# A helical minibinder against a pterin-binding domain-containing protein

A methionine projected from a helix at the centre of the site on the target, a pterin-binding domain-containing protein from Bacillales. The first and third helices of a 70-residue minibinder lay on either side of it. All structures and binding outcomes described here were computed, not measured.

Target sequence: MSNIKPFYIDNVKYCVDNGINKLIIFIKNEKSILDVKSYLEENEIEIDLIAVTFPANEKMYKLDEDDELSEFVPEAADGNKIRNILNENNIPLISSALPFEGIVIPGDNFNPYKIIEQTLNMVNSGLPSLVQTLLIATDNGLVMPRERLLVMNSILAIDAFGTNTRLLFHPQEGMKINKIIHE

Starting binder: HSEEFLEILLDILRELAQAKTKEEKKRVIKKYRDKASAFLDEVGDQKIKKRVLRNFKKIYKDVIGNEELN

Computed backbone of the complex, before any changes:
């Protein structure tokens, strides 16, 4: 029996209660989305699942509060393992560069999109990831523009509409979030 | 309230894109720091407020340079 985190179950119920038929989960490994898939099957719930994760094989870096670089490799960056597992389970996976991360340039590391990430981070530290997940899923054609969906990770979910990255701030076709759901 | 807060903050991006001088950018950042602070005082979450003020300092440093937001 799966020991699925209640937040995932609560968000599946939210989708059902609101007529949302598409759920994107940002994953660090396959367990969470496979547990959700099992829950959907056991309860005869029809929701399209899509996985989004870190760029494949990319080592990640973060600054701690002391401004020291800390290198890590997300489990999801483990070559093709997660991709093969999800493919066998008929769950589309997007493993792509994130729109606000920029390009690392030796010497002067200029990233004009950093302020977007910083602004979203003020609302919740998980929001930049979920907005970027929405954008790349739309840009990859797995979500139609203006299609309502739920986008989540382990601690946050957003009820939003498909949005292409280049239209993020467009007055009519830009980002629209109905609700931000906190664990 | 998180959705309302997000709407307040997204105007930072629109107004900074329109600001042409360093002084105009300073005024935009300070304006929205004050609006965000007022909103967060109303909802009463000191943890969120500390994180938000830290992020405004980071935005100010990135946009303005080696001058601190006061």

That methionine, Met122, shared its helix with Lys114, Ile115, Gln118, Thr119 and Val123. The target's site also took in loop residues Phe169 and Met175 and a strand carrying Lys179, Ile180 and His182. Every residue numbered above 70 belongs to the target. Each design was made from and compared with the baseline, the best design up to that point.

## 1. Leu6 to Met and Leu10 to Ile

On the binder's first helix, Leu6 rested against target Val123, Leu127 and Ile177, and Leu10 against Met175. In the predictions, replacing them with Met and Ile appeared to be neutral, and the starting binder remained the baseline.

Both positions kept their partners, with Met6 adding Ile180 and Ile10 adding Leu120. Elsewhere, binder Arg14 gained contacts while Ser2 lost its hold on the strand. These positions seemed to tolerate other hydrophobic side chains of similar size.

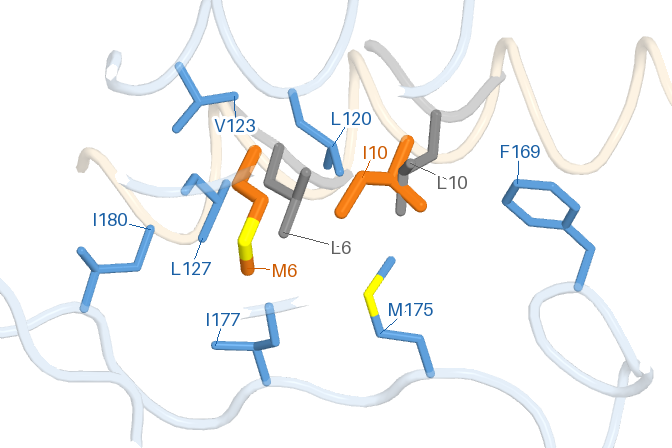
Leu6 to Met and Leu10 to Ile, with old side chains in gray, new ones in orange, and target residues including Leu120, Val123 and Met175 in blue. These views use one predicted model apiece and draw its polar contacts as dashes; only those that persist from model to model count as bonds in the text.

## 2. Glu3 to Val

Binder Glu3 lay against target Lys179 and hydrogen-bonded to the backbone of Ile180. With valine there, interaction with the target was predicted to be unaffected, and the replacement was not kept.

Val3 retained the Lys179 contact without the hydrogen bond. That bond probably contributed little, as is common for polar contacts competing with water.

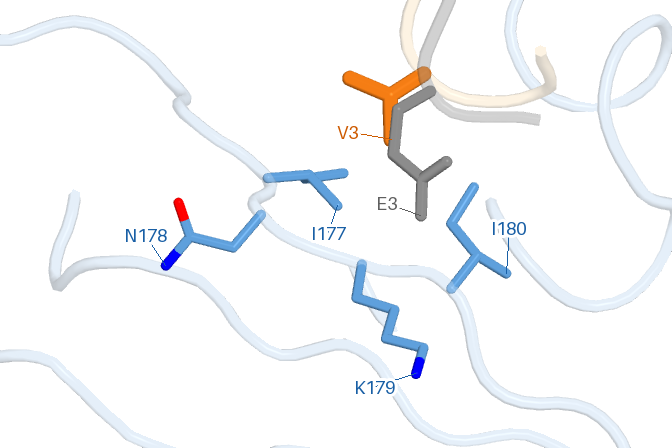
Glu3 to Val beside target Lys179 and Ile180.

## 3. Glu3 to Val, Ile48 to Val and Lys58 to Trp

The same replacement beside target Lys179 was combined with two on the third helix, where Ile48 only grazed Met122 and Lys58 only grazed Gln118. Adding all three made computed binding no different, so the baseline stood.

Val3 touched Lys179 and Ile180, while Val48 and Trp58 stayed at the margin. Even tryptophan apparently found little surface to cover from position 58.

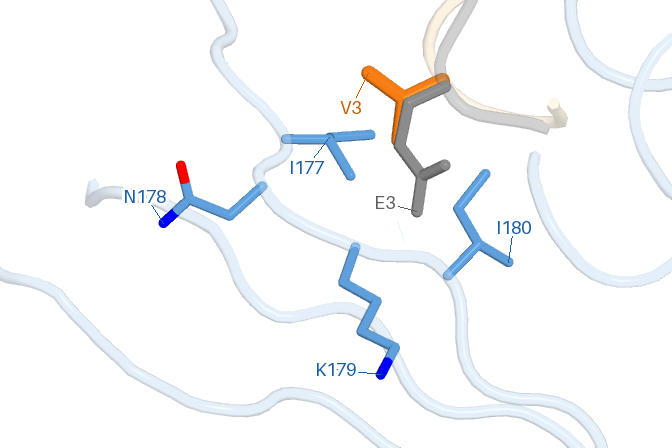
Glu3 to Val with target residues Ile177 through Ile180.

## 4. His1 to Phe, Ile48 to Met and Asp62 to Met

Binder His1 had no lasting target contact, and Ile48 brushed Met122. Asp62, on the third helix, formed a salt bridge with Lys114 and a hydrogen bond with Gln118. As modelled, the three replacements together appeared neutral, and the baseline was unchanged.

Phe1 found no partner, Met48 reached Val123, and Met62 lay against Lys114, Ile115 and Gln118. Target Ile115 gained binder Val63 but lost Ile59. The new nonpolar contacts may have offset the losses, although the individual effects could not be separated here.

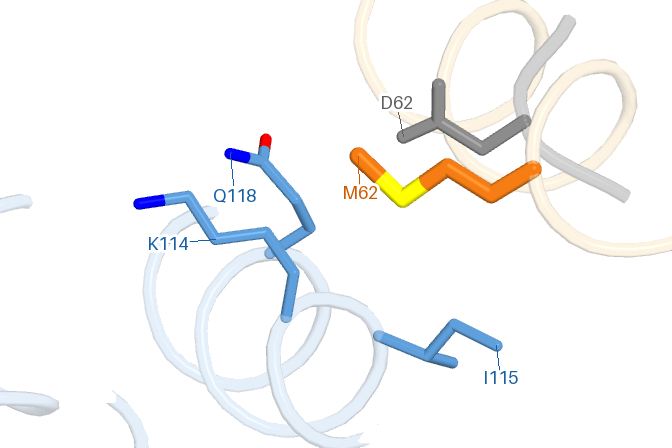
Asp62 to Met beside target Lys114, Ile115 and Gln118.

## 5. Ile48 to Leu

Binder Ile48, at the fringe of target Met122, was exchanged for its isomer. Under this variant, the predicted interaction was essentially unaffected, and isoleucine stayed.

Leu48 made equally little contact, suggesting that moving the branch point added no useful reach. Binder Ser2 lost its hydrogen bond to His182 at no evident cost.

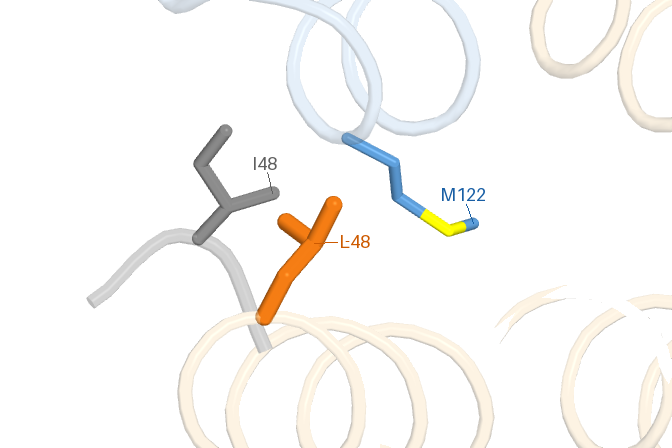
Ile48 to Leu near target Met122.

## 6. Ser2 to Val, Leu9 to Tyr and Val52 to Tyr

Binder Ser2 touched target Ile180 and hydrogen-bonded to His182, while Leu9 and Val52 met Met122 from the first and third helices. These replacements were expected to make binding weaker and were dropped.

The variant could not be placed reliably on the target. Two bulky tyrosines may have crowded Met122, though the loss of the serine hydroxyl could also have mattered.

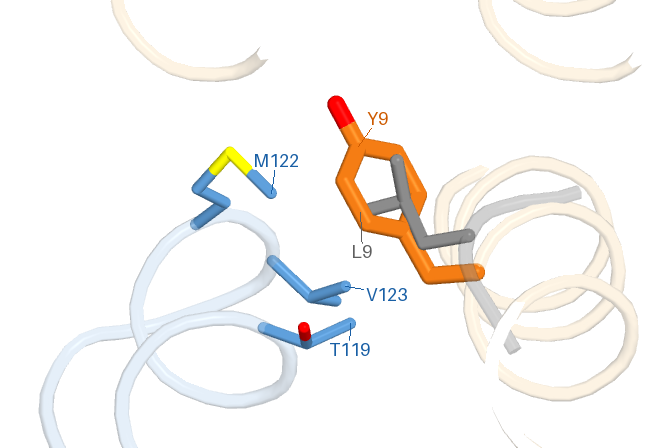
Leu9 to Tyr with target Thr119, Met122 and Val123.

## 7. Leu10 to Arg

Binder Leu10 sat against target Met175. In the predictions, arginine at this position appeared to compromise binding severely, so leucine was retained.

No dependable arrangement of the complex emerged. Since isoleucine had been tolerated in design 1, the likely problem was a long, charged side chain forced against a hydrophobic patch.

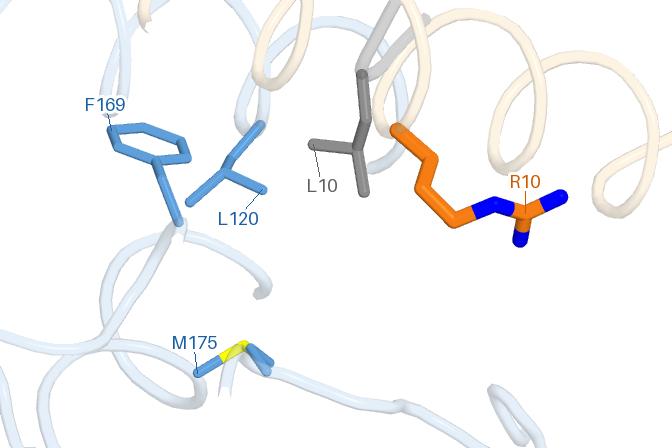
Leu10 to Arg near target Leu120, Phe169 and Met175.

## 8. Phe56 to His and Ile59 to Asn

Both third-helix residues contacted target Met122, and Ile59 also touched Ile115 and Gln118. With histidine and asparagine in their places, interaction was predicted to be disfavoured, and the baseline held.

The binder's position became uncertain. Both new side chains were more polar and probably covered the methionine less well, but neither was tested alone.

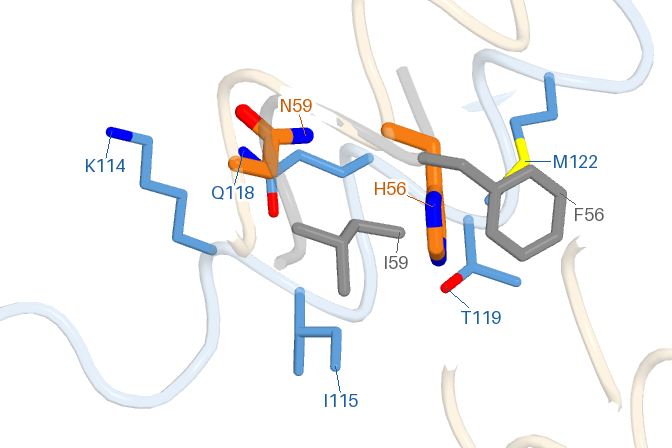
Phe56 to His and Ile59 to Asn, overlaid on the earlier design's pose, near target Ile115, Gln118 and Met122.

## 9. Leu13 to Asp and Phe56 to Tyr

Leu13, on the first helix, nestled among target Ile115, Ile116, Thr119 and Phe169, while Phe56 touched Met122. Introducing this pair made computed binding far weaker, and neither was kept.

The prediction gave no trustworthy contacts. Burying a carboxylate in a largely nonpolar pocket was the more plausible cause, although the added hydroxyl at position 56 may have contributed.

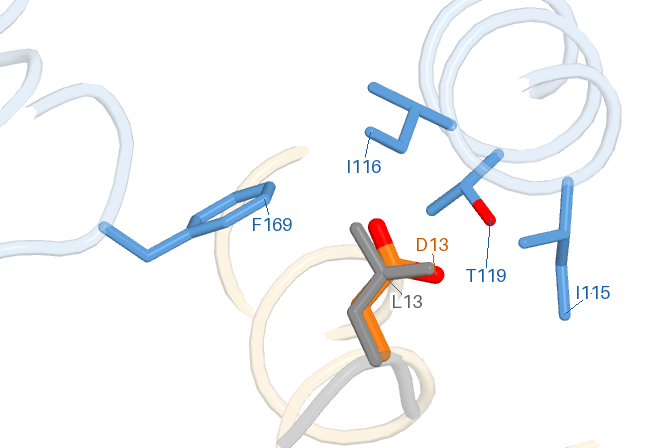
Leu13 to Asp, overlaid on the earlier design's pose, among target Ile115, Ile116, Thr119 and Phe169.

## 10. Asp62 to Met

Binder Asp62, with its salt bridge to target Lys114 and hydrogen bond to Gln118, was now replaced alone. As modelled, methionine appeared to boost binding greatly, and this design became the baseline.

Met62 lay against Lys114, Ile115 and Gln118. Binder Val63 also reached Ile115, Glu3 settled against Ile180, and Asn55 hydrogen-bonded to the Gln118 backbone. Covering Ile115 and the aliphatic stems of its neighbours was probably worth more than an exposed charge pair. In design 4, the accompanying replacements had apparently masked this benefit, for reasons the contacts left unclear.

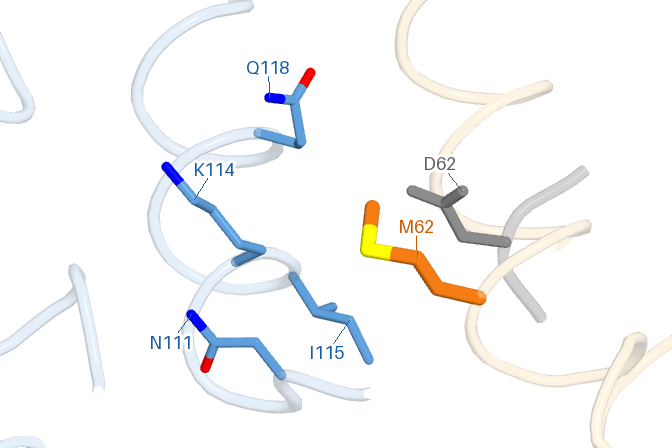
Asp62 to Met with target Asn111, Lys114, Ile115 and Gln118.

## 11. Ser2 to His and Val52 to Ile

Binder Ser2 engaged target Ile180 and His182, and Val52 touched Met122. Under this variant, interaction was predicted to be strongly disfavoured, and both replacements were discarded.

His2 merely skimmed Val123 and His182, without the hydrogen bond. Ile52 still met Met122, but binder Phe56 lost that contact and Asn55 lost a hydrogen bond to Asn121. Despite gains elsewhere, extra bulk at either position may have disturbed the fit.

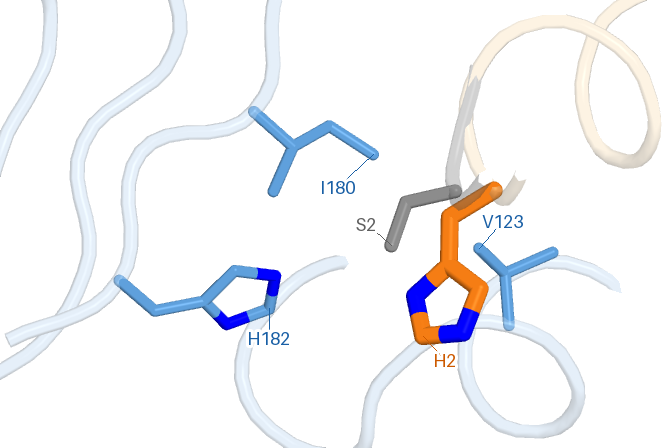
Ser2 to His near target Val123, Ile180 and His182.

## 12. Ser2 to Glu, Val28 to Ile and Arg54 to Glu

Binder Ser2 contacted target Ile180 and His182, whereas Val28 on the second helix and Arg54 on the third had no stable target partners. This set was expected to make binding far weaker, so the baseline stayed.

Glu2 touched Val123, Ile180 and His182 and kept the hydrogen bond, but binder Asn55 lost its bonds to Gln118 and Asn121. The replacements outside the interface may have altered helix packing or charge balance, though none was isolated.

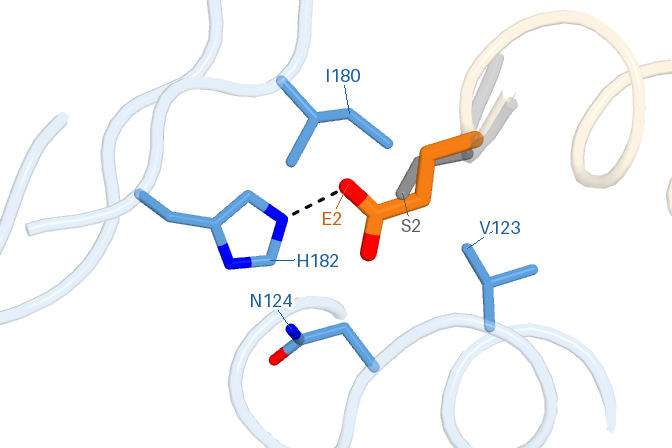
Ser2 to Glu with target Val123, Asn124, Ile180 and His182.

## 13. Ile48 to Met and Val52 to Ala

A turn apart on the third helix, Ile48 scarcely reached target Met122, while Val52 rested on it. In the predictions, the pair of replacements appeared to boost binding, and both joined Met62 in the baseline.

Met48 extended to Val123, and Ala52 kept contact with Met122. The smaller residue may have let the helix sit more comfortably while the longer one covered neighbouring surface. Neither could be credited alone, and Met48 had also been part of the neutral design 4.

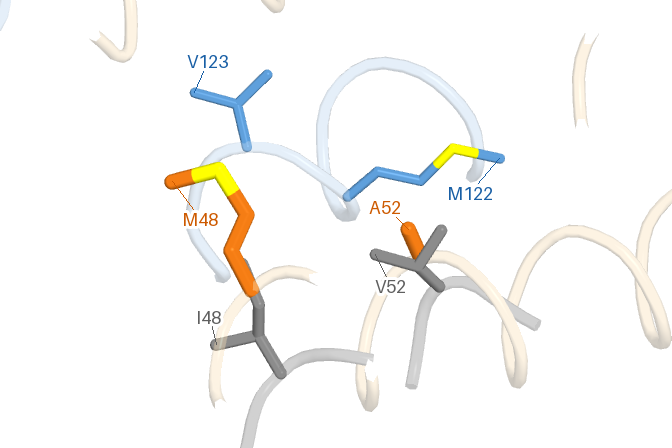
Ile48 to Met and Val52 to Ala beside target Met122 and Val123.

## 14. Ser2 to Glu, Ile12 to Phe and Tyr60 to Phe

In this baseline, binder Ser2 touched only target Ile180, Ile12 grazed Thr119, and Tyr60 made no lasting contact. With the three replacements, interaction was predicted to be favoured, and all were carried forward.

Glu2 contacted Val123, Ile180 and His182, hydrogen-bonding to the histidine. Phe12 settled on Thr119, binder Arg14 bonded to the Phe169 backbone, and Phe60 stayed off the interface. Fuller contact along the first helix was a plausible explanation. However, Glu2 had made the same contacts in design 12, so its own contribution remained uncertain.

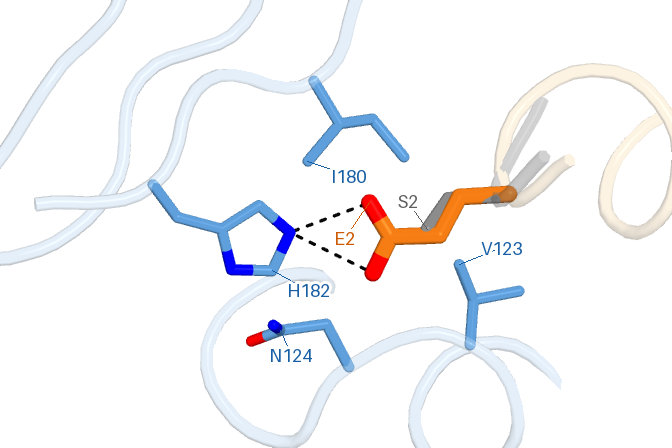
Ser2 to Glu among target Val123, Asn124, Ile180 and His182.

## 15. Leu6 to Tyr, Leu16 to Glu and Ala52 to Lys

Binder Leu6 sat among target Val123, Leu127 and Ile177, Leu16 lightly touched Ile115, and Ala52 faced Met122. Adding these replacements made modelled binding far weaker, and none was adopted.

No reliable binding position was found. Tyrosine may have overfilled a pocket that had accepted methionine, and the two new charges would have lain beside hydrophobic target residues.

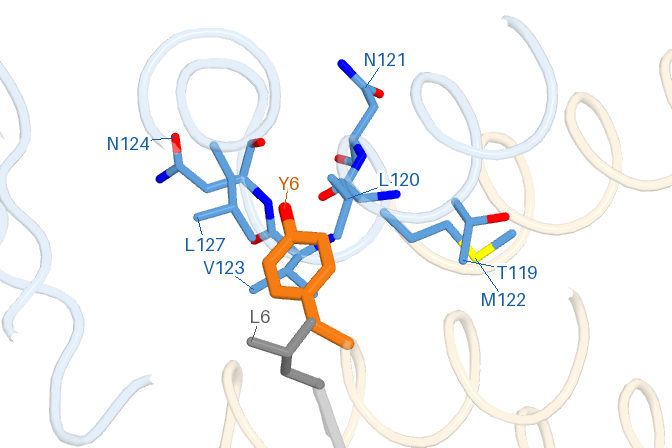
Leu6 to Tyr, overlaid on the earlier design's pose, near target Leu120, Val123 and Leu127.

## 16. Phe5 to Ile and Ala52 to Ile

Phe5, on the first helix, spanned target Met122 and Val123, and Ala52 touched Met122. As computed, the two isoleucines appeared to compromise binding, so the baseline was retained.

Ile5 reached only Val123. Ile52 kept Met122 and binder Ile59 gained it, but Arg51 lost both that contact and its bond to the Asn121 backbone, and Arg14 lost its bond to Phe169. Removing the ring, crowding position 52, or both may have been responsible.

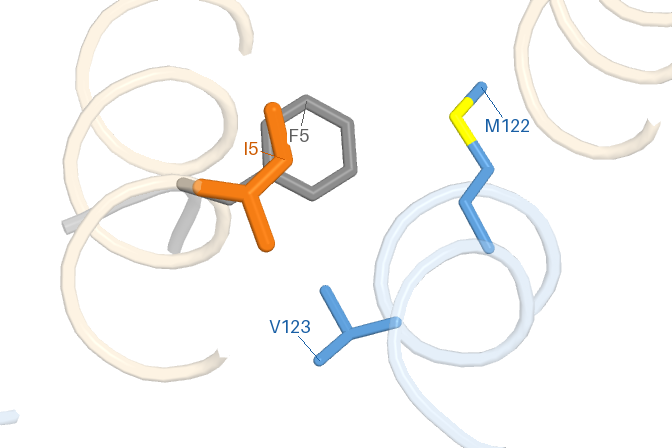
Phe5 to Ile beside target Met122 and Val123.

## The best design

Design 14 ranked best overall, with a confidently modelled interface and far better predicted binding than the start. It carried Ser2 to Glu, Ile12 to Phe, Ile48 to Met, Val52 to Ala, Tyr60 to Phe and Asp62 to Met.

Final binder: HEEEFLEILLDFLRELAQAKTKEEKKRVIKKYRDKASAFLDEVGDQKMKKRALRNFKKIFKMVIGNEELN

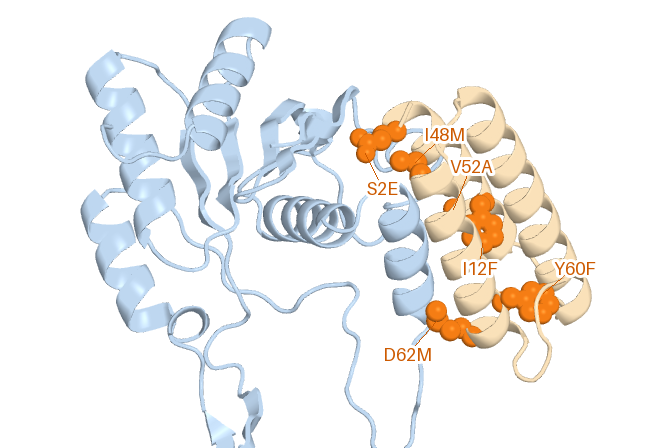
The whole final complex, with the target in pale blue, the binder in pale orange and side chains that differ from the start as orange spheres.

## What the target wanted from a binder

The predictions favoured a hydrophobic collar around target Met122 and Val123, built from binder Phe5, Leu9, Met48, Ala52 and Phe56 and edged by hydrogen bonds from Arg51 and Asn55. They also favoured medium-sized nonpolar side chains at binder positions 6, 10, 13 and 59. The clearest single gain came from methionine in place of aspartate at position 62, beside target Lys114 and Gln118. Glu2 near target His182 and Phe12 on Thr119 were favoured only as part of a group, while position 3 tolerated the loss of its charge.

The clearest thing to avoid was arginine at position 10. Combined replacements also argued against charge at 13, tyrosine at 6 or 9, and more polar residues at 56 and 59. Position 52 seemed best kept small, since every design with something larger than valine there was predicted to bind more weakly, although each carried other replacements too.